# Mutating a minibinder against CMP-N,N'-diacetyllegionaminic acid synthase

An arginine on a helix of CMP-N,N'-diacetyllegionaminic acid synthase marked the target site, beside a loop rich in hydrophobic side chains. A 71-residue minibinder was modelled against this surface. Every structure and every conclusion about binding here was computed rather than measured.

Target sequence: MTTICTICARGGSKGVPRKNVRMLWGKPLIAHTIEQAQACNLIDAIYVSTDDEEIAAIAREYGAIVPFLRPAELATSEAGKLPVIIHLVEHVETLGVDVTRVVDLDPTSPLRDVADITAAVALLDTDTDTVITAYPADKNPYFNMVEAKEDGNIRLVKPSSDGVASRQAAPDVYAMNASIYVWHRDTLAKGLWAGRTRLHEMPHERSVDIDSEIDFKLVELLMGETRKKESENV

Starting binder: DQDAEVNRHMGLMLAQNGRFNPEKFDTPQKRALLERAEKWLPHMQAGNGLPATIADVERVRDRLREAIARQ

Folding the sequences together gives this model.
Amino acid sequence: MTTICTICARGGSKGVPRKNVRMLWGKPLIAHTIEQAQACNLIDAIYVSTDDEEIAAIAREYGAIVPFLRPAELATSEAGKLPVIIHLVEHVETLGVDVTRVVDLDPTSPLRDVADITAAVALLDTDTDTVITAYPADKNPYFNMVEAKEDGNIRLVKPSSDGVASRQAAPDVYAMNASIYVWHRDTLAKGLWAGRTRLHEMPHERSVDIDSEIDFKLVELLMGETRKKESENV
Amino acid sequence: DQDAEVNRHMGLMLAQNGRFNPEKFDTPQKRALLERAEKWLPHMQAGNGLPATIADVERVRDRLREAIARQ
């Protein structure tokens, strides 16, 4: 049984220029994710897919394998993440690696713990096709998430047929944090929703995904608080 | 699982840019790792593999070949 970790990082970014190589507490952003994967005993090898030579060099420096540079058609802002993961896994298999399980870690969600990776992998049993991570949502489509309709009117995303739904009657709602995805090799092509999906719940403070300068500052603050607590316990 | 162990050791050796102490491995381990490196290289060379990674794998291959030959 070979479990590989995939880390997909392109050089282009809209909200934070060069975010995957931007320094965060003395290391490039992507390096935090590579080190978490290395610390996970369930991960046998770490592969990075990137179109960017600087990202590739950093990934190699921190112990990930970069077998190629990602083709340009898979490096656009419109490219789906799943085709990128599948492309990387298929290449790894051409090298003779018998991949049985895939753990994808998003480098822009650096606040996960190694225990989150282990817990997500443990949820992937024979009856499960995909594991995702998420945190309990502050906004709820049944009460306080709204959308603009084509006529310009504003309505609840999930209006109740019975009128105002009670909070107690609403389903549990989670916000995906884009942190950890786990598949069996033979369920990878199902993506997130075509099979049976389970959830590893993470707290909000480990769920920040970096899309803007504000997110980067929040991650920097939260990581600093964790480092402070560790130093106080020495 | 022996295949998982080979993959972990390949990762660790490549994390050191193909620099490692081959005498940490017994002869069956050296041969398994060498076989993996020799399988990778033709695919990477033909498939436009990253030159820096190819060089690291070549270093692994060469160091394992040398260590096996000295036995």
């Amino acid at each position: 049984m070979t479990t590989i970790c995939t880390i997909c990082a392109r050089g282009g970014s809209k909200g934070v220029p060069r975010k995957n190589v931007r320094m965060l507490w003395g290391k490039p952003l992507i390096a935090h994710t590579i080190e978490q994967a290395q610390a996970c005993n369930l991960i046998d090898a770490i592969y990075v897919s990137t179109d960017d030579e600087e990202i590739a060099a950093i990934a190699r420096e921190y112990g990930a394998i970069v077998p190629f540079l990602r083709p340009a058609e898979l490096a656009t802002s419109e490219a789906g993440k799943l085709p990128v993961i599948i492309h990387l896994v298929e290449h790894v298999e051409t090298l003779g690696v018998d991949v049985t399980r895939v753990v994808d870690l998003d480098p822009t969600s650096p606040l996960r713990d190694v225990a989150d990776i282990t817990a997500a992998v443990a949820l992937l049993d024979t009856d499960t096709d995909t594991v995702i991570t998420a945190y309990p949502a502050d906004k709820n489509p049944y009460f306080n998430m709204v959308e603009a309709k084509e006529d310009g009117n504003i309505r609840l995303v999930k209006p109740s047929s019975d009128g105002v739904a009670s909070r107690q009657a609403a389903p549990d709602v989670y916000a995906m944090n884009a942190s950890i995805y786990v598949w069996h090799r033979d369920t990878l092509a199902k993506g997130l929703w075509a099979g049976r999906t389970r959830l590893h719940e993470m707290p909000h403070e480990r769920s920040v995904d970096i899309d803007s300068e504000i997110d980067f500052k929040l991650v920097e603050l939260l990581m600093g608080e964790t480092r402070k607590k560790e130093s106080e316990n020495v | 699982d022996q295949d998982a162990e080979v993959n972990r050791h390949m990762g660790l050796m490549l994390a050191q840019n193909g620099r490692f102490n081959p005498e940490k491995f017994d002869t069956p381990q050296k041969r398994a790792l060498l076989e993996r490196a020799e399988k990778w290289l033709p695919h990477m060379q033909a498939g436009n593999g990253l030159p820096a990674t190819i060089a690291d794998v070549e270093r692994v291959r060469d160091r394992l070949r040398e260590a096996i030959a000295r036995q």

Each step mutated the working design, meaning the best binder so far, and was compared with it.

Step 1. Asp3→Lys, Asn17→Lys and Leu50→Glu were made together. Asp3 had hydrogen-bonded to target Thr2 and Asn17 to target Arg60, while Leu50 had rested on the target's 66–69 loop. Engagement was predicted to be severely impaired. No reliable bound structure emerged, and the damage could not be assigned to one mutation.

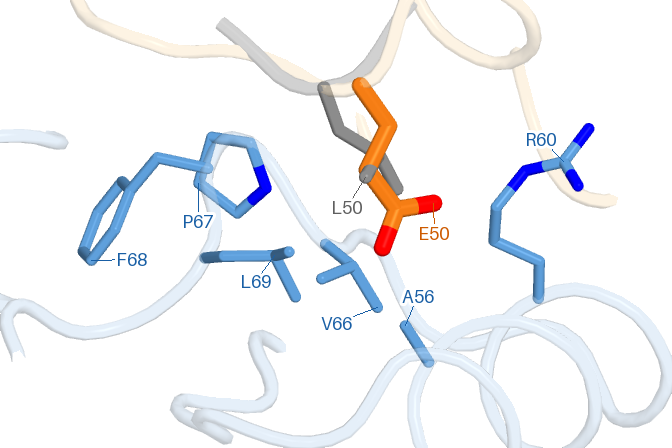
Leu50→Glu near target Val66, Pro67, Phe68 and Leu69, with the old side chain gray, the new one orange and target residues blue. Dashes in these pictures mark polar contacts in a single prediction; the discussion ignores those that don't recur across predictions.

Step 2. Gly11→Val changed a first-helix residue that had grazed target Gly63 and Ile65. The computed binding call was a heavy loss. The complex could not be modelled with confidence, perhaps because a branched side chain had no room where the helix approached the target.

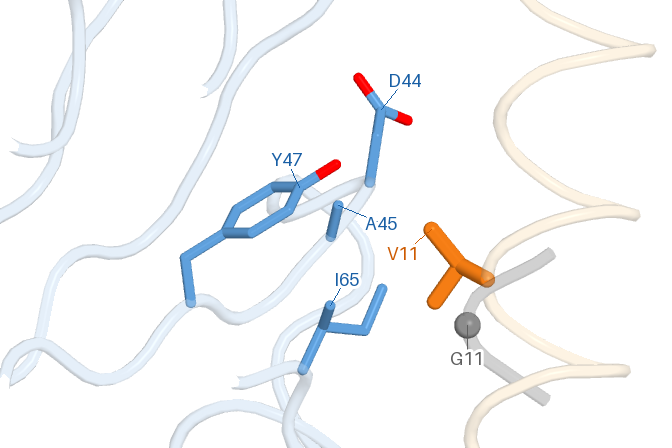
Gly11→Val with target Asp44, Ala45, Tyr47 and Ile65.

Step 3. Ala15→Leu came with Lys24→Glu and Gly49→Ala. Ala15 had sat against target Gly63, Lys24 had no lasting contact, and Gly49 had brushed target Pro67 and Phe68. Prediction placed the variant far below the working design. It had no dependable pose. Crowding by leucine was a plausible but untested cause.

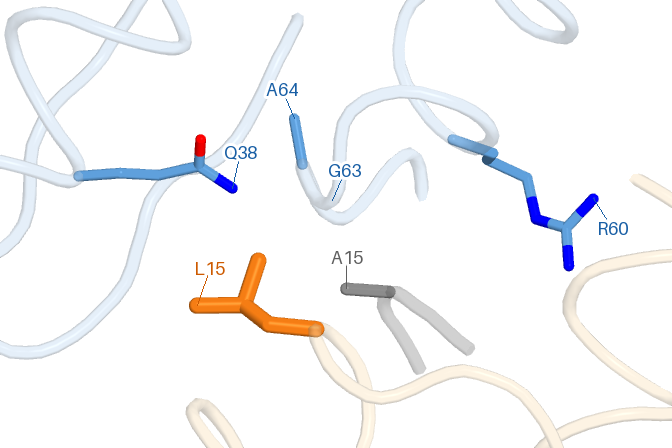
Ala15→Leu with target Arg60, Gly63 and Ala64.

Step 4. Leu50→Glu was tried alone. The leucine had packed against target Val66, Phe68 and Leu69 and shared a backbone hydrogen bond with Pro67. Modelled engagement was badly impaired, and no trustworthy complex formed. Burying a carboxylate among hydrophobic groups is costly, so this mutation could have sufficed to explain step 1.

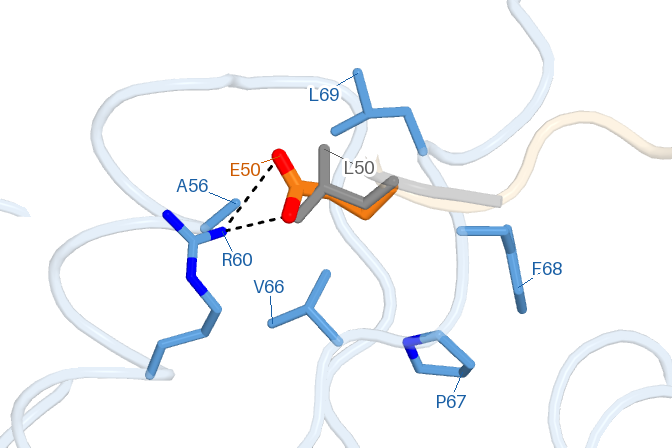
Leu50→Glu with target Val66, Pro67, Phe68 and Leu69.

Step 5. Asn7→Asp altered a first-helix residue that had packed and hydrogen-bonded with target Thr2. The predicted call was a gain, and this variant became the working design. Aspartate kept both interactions and also reached target Val97. Its similar shape probably preserved the fit, and its charge may have strengthened the hydrogen bond. Meanwhile, binder Arg8 lost a backbone hydrogen bond with target Asp44, and binder Asp3 came near the like-charged target Asp98.

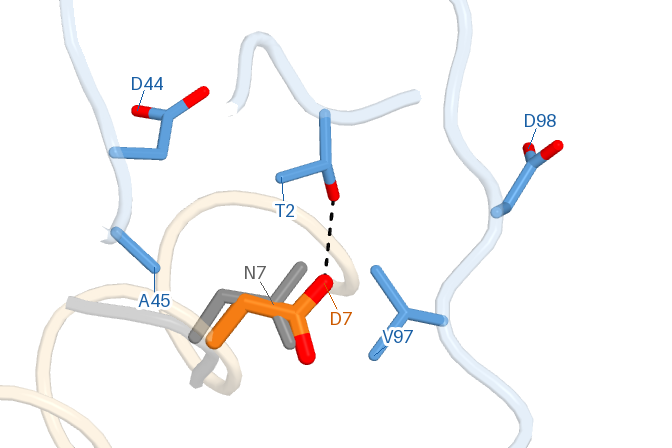
Asn7→Asp with target Thr2, Asp44, Val97 and Asp98.

Step 6. Ala4→Glu, Leu50→Tyr and Ala52→Leu enlarged three side chains. Ala4 had skimmed target Met1, Thr2 and Asp44, Leu50 had covered the hydrophobic loop, and Ala52 had leaned on target Arg60. The computed ranking fell far below the working design. No convincing pose remained, and added bulk at any of these positions might have been responsible.

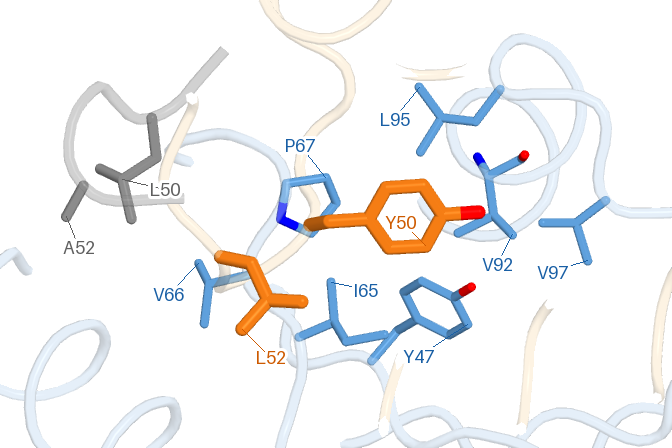
Leu50→Tyr and Ala52→Leu with target Ile65, Val66, Pro67 and Leu95.

Step 7. Asp3→Ala, Ala15→Gly and His43→Ile were combined. Asp3 had been near target Asp98, Ala15 had touched target Gly63, and His43, in the second helix, had packed on target Thr94 and hydrogen-bonded to its backbone. Predicted engagement was enhanced, and all three were carried forward. Ile43 now packed against target Leu95, Ala3 lightly met target Met1 and Thr2, and Gly15 grazed target Arg60, Glu61 and Gly63. Relieved repulsion, hydrophobic packing or a closer fit could each have helped, although binder Arg59 now lay near the like-charged target Arg60.

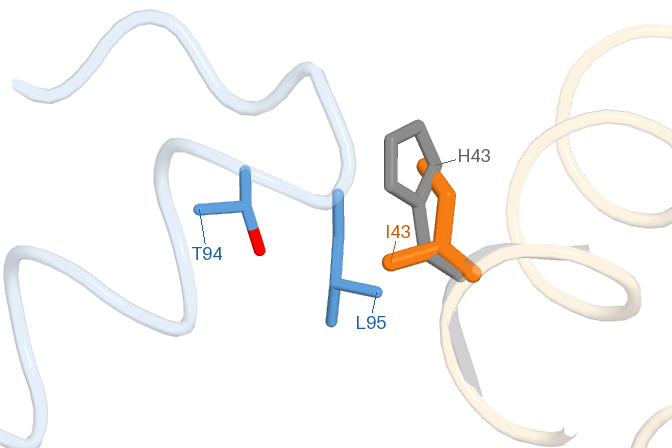
His43→Ile with target Thr94 and Leu95.

Step 8. Arg8→Asn shortened a first-helix side chain that had packed and formed a salt bridge with target Asp44 and hydrogen-bonded to the target backbone at Asn41 and Ile43. The modelled call was a large loss. Asparagine only brushed target Asp44 and Ala45, and binder Asp7 exchanged target Thr2 for a hydrogen bond to Tyr47. The shorter side chain seemingly could not hold this end of the helix in place.

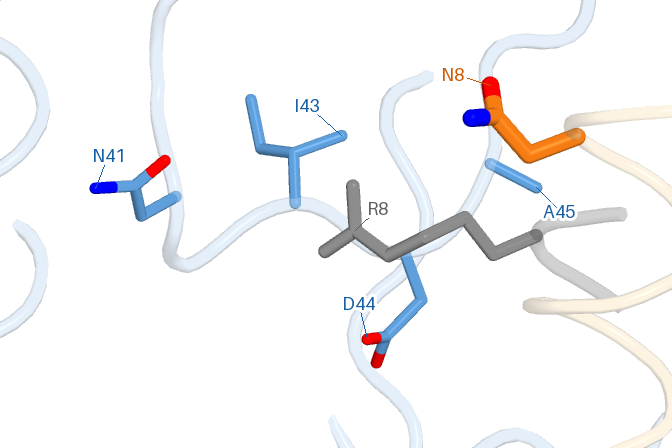
Arg8→Asn with target Asn41, Ile43, Asp44 and Ala45.

Step 9. Met44→Arg replaced a second-helix residue that had lain against target Pro67. Prediction put it far beneath the working design, without a reliable complex. Arginine's charged tip was probably a poor match for the nonpolar proline ring.

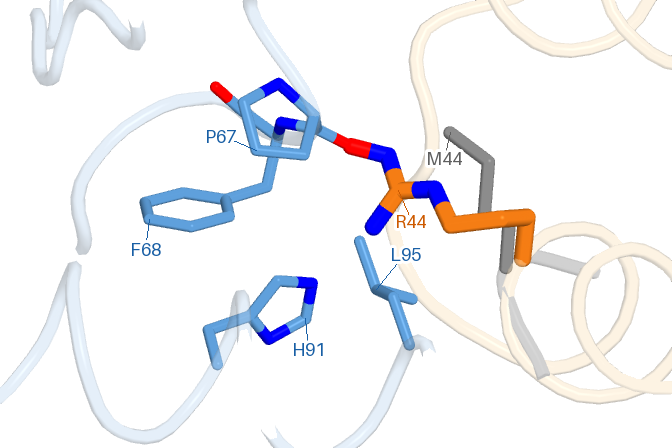
Met44→Arg with target Pro67, Phe68, His91 and Leu95.

Step 10. Asn48→Lys changed a loop residue in light contact with target Pro67, Phe68 and Leu69. Engagement was predicted to be impaired. Lysine retained only a glancing contact with Phe68, but such faint interactions did not clearly explain the decline.

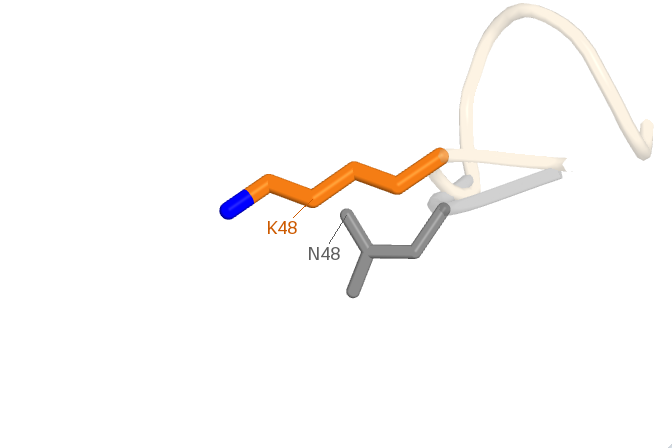
Asn48→Lys, with no target residue near enough to be drawn.

Step 11. Trp40→Leu removed a second-helix indole that had packed against target Ile65 and Leu95 and hydrogen-bonded to the Leu95 backbone. The computed call was a steep loss. Leucine packed only on Leu95, and binder Asp7 let go of target Thr2. Binder Arg36 picked up a hydrogen bond to the Leu95 backbone, but this apparently could not replace a ring broad enough to span both hydrophobic residues.

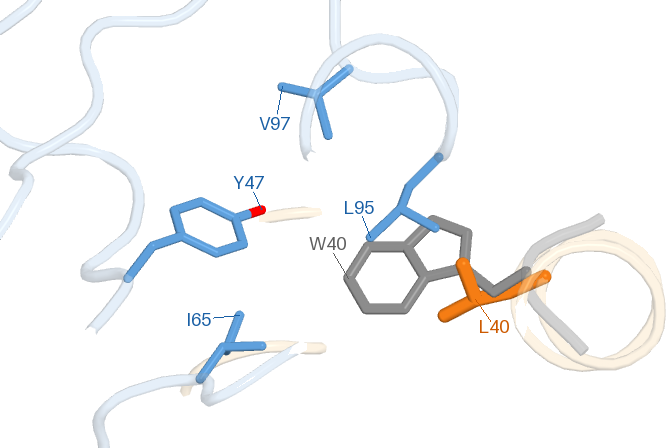
Trp40→Leu with target Tyr47, Ile65, Leu95 and Val97.

Step 12. Asp1→Glu, Ala4→Val and Lys39→Asp were made together. Asp1 had packed on target Met1 and hydrogen-bonded to its backbone, Ala4 had skimmed target Met1, Thr2 and Asp44, and Lys39 had grazed target Leu95 and Gly96. The model placed this variant below the working design. Val4 packed against target Met1 and Asp44, while Glu1 and Asp39 had no steady partners. The lost contacts may have outweighed the new ones.

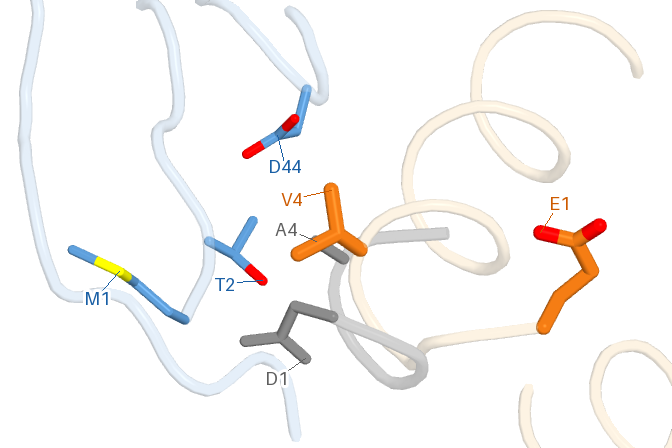
Ala4→Val and Asp1→Glu with target Met1, Thr2 and Asp44.

Step 13. Asp7→Ile, Pro42→Ala and Leu50→Thr came next. Asp7 had engaged target Thr2 and Val97, Pro42 had no regular partner, and Leu50 had rested on the hydrophobic loop. Predicted engagement was impaired. The binder adopted a different pose, with Ile7 against target Glu205, Leu218 and Leu222, Thr50 hydrogen-bonded to target Glu220, and Ala42 still free. Changing two contact residues at once probably weakened its preference for the original site.

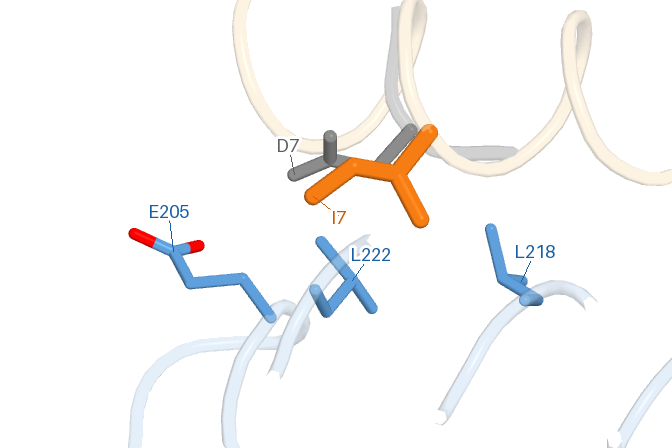
Asp7→Ile with target Glu205, Leu218 and Leu222.

Step 14. Ala52→Arg altered a third-helix residue that had packed against target Arg60. The predicted call was a major loss. The new arginine still packed there but brought two positive charges together, making repulsion a likely cause, possibly compounded by bulk.

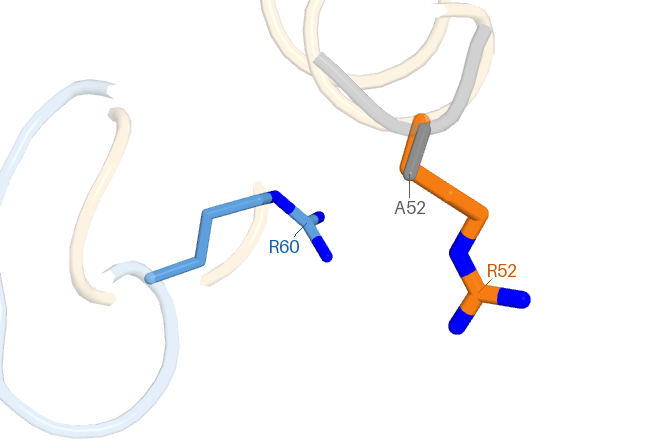
Ala52→Arg with target Arg60.

Step 15. Arg8→Tyr replaced the side chain that had bridged to target Asp44 and bonded to the nearby backbone. Prediction placed it about level with the working design, which stayed unchanged. Tyrosine lost the salt bridge and hydrogen bonds but still packed against Asp44. Alongside step 8, this suggested that reach and packing mattered more here than charge.

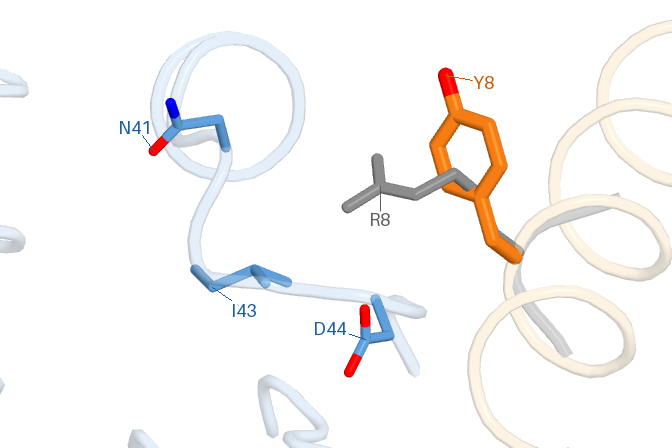
Arg8→Tyr with target Asn41, Ile43 and Asp44.

Step 16. Asp7→Ile and Leu50→Thr were joined by Asp56→Glu. The original residues had contacted, respectively, target Thr2 and Val97, the hydrophobic loop, and target Arg60 through a salt bridge. Modelled engagement was severely impaired, with no credible pose. Because the first two mutations had already appeared in a displaced binder, the longer acid could not be singled out.

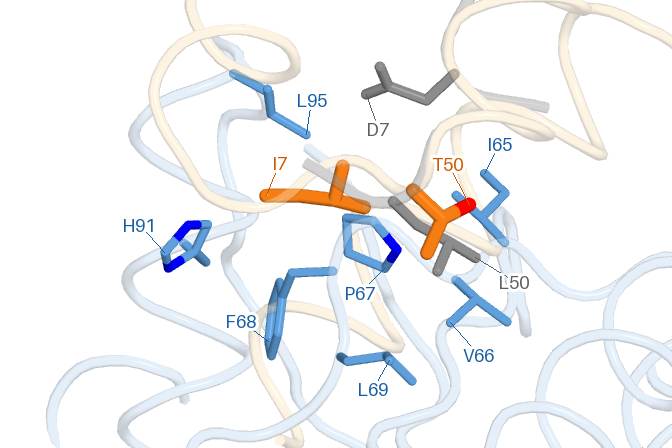
Leu50→Thr and Asp7→Ile with target Ile65, Val66, Pro67, Phe68 and Leu69.

Step 17. Ala4→Ser added a hydroxyl to a residue that had lightly touched target Met1, Thr2 and Asp44. The computed call was essentially no change, and alanine was retained. Serine made the same faint contacts, although binder Asp1 stopped packing on target Met1. This peripheral position seemed to accept either small residue.

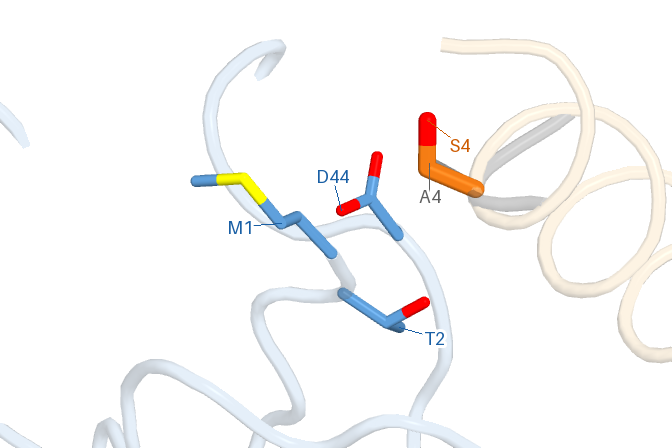
Ala4→Ser with target Met1, Thr2 and Asp44.

Step 18. Asp7→Ile, Lys39→Arg and Trp40→Leu were combined. Asp7 had bonded to target Thr2, Lys39 had brushed target Leu95 and Gly96, and Trp40 had spanned target Ile65 and Leu95. The predicted ranking was far below the working design, and no dependable complex appeared. Trp40→Leu had been damaging alone, so the other two could not be judged separately.

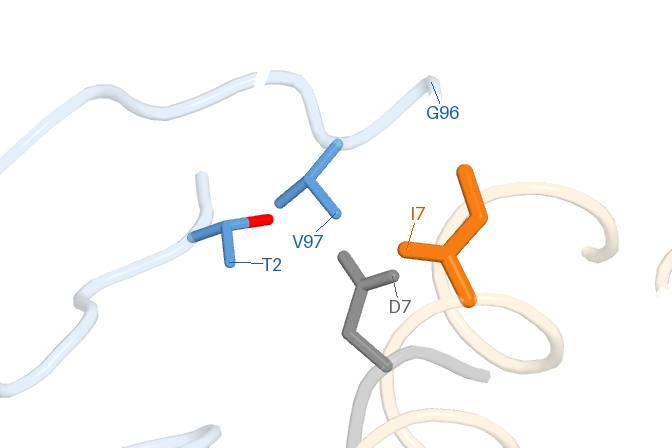
Asp7→Ile with target Thr2, Gly96 and Val97.

The best design overall came from step 7 and carried Asp3→Ala, Asn7→Asp, Ala15→Gly and His43→Ile. It was predicted to be far better than the starting binder, with a confidently modelled interface.

Final binder: DQAAEVDRHMGLMLGQNGRFNPEKFDTPQKRALLERAEKWLPIMQAGNGLPATIADVERVRDRLREAIARQ

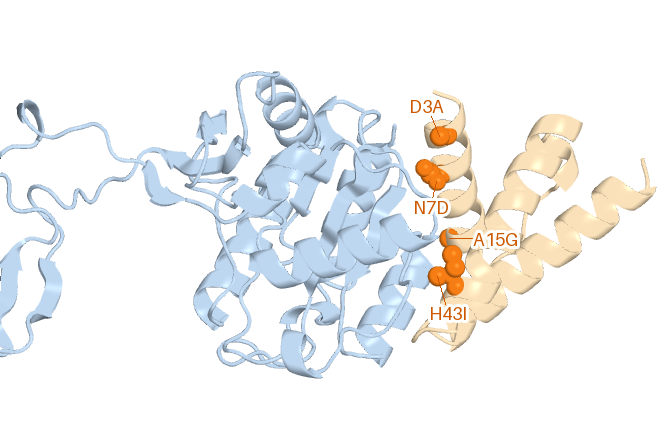
The final complex, with the target pale blue, the binder pale orange and side chains that differ from the start as orange spheres.

For this target, the predictions favored a hydrophobic center: binder Trp40 across target Ile65 and Leu95, Met44 on target Pro67, and Leu50 against target Val66, Phe68 and Leu69. Binder Leu14 and Ile43 added packing, though neither was tested alone. Around that center, they favored aspartate at binder position 7 for target Thr2, a large residue such as arginine or tyrosine at 8 for target Asp44, and glycine at 11, with small residues probably also suiting 15. Target Arg60 was met by binder Ala52 and a salt bridge from Asp56. The changes to avoid, by these predictions, were charge at binder positions 44 and 50, shrinking 8 or 40, enlarging 11, lysine at 48, and an arginine at 52 facing the target's own.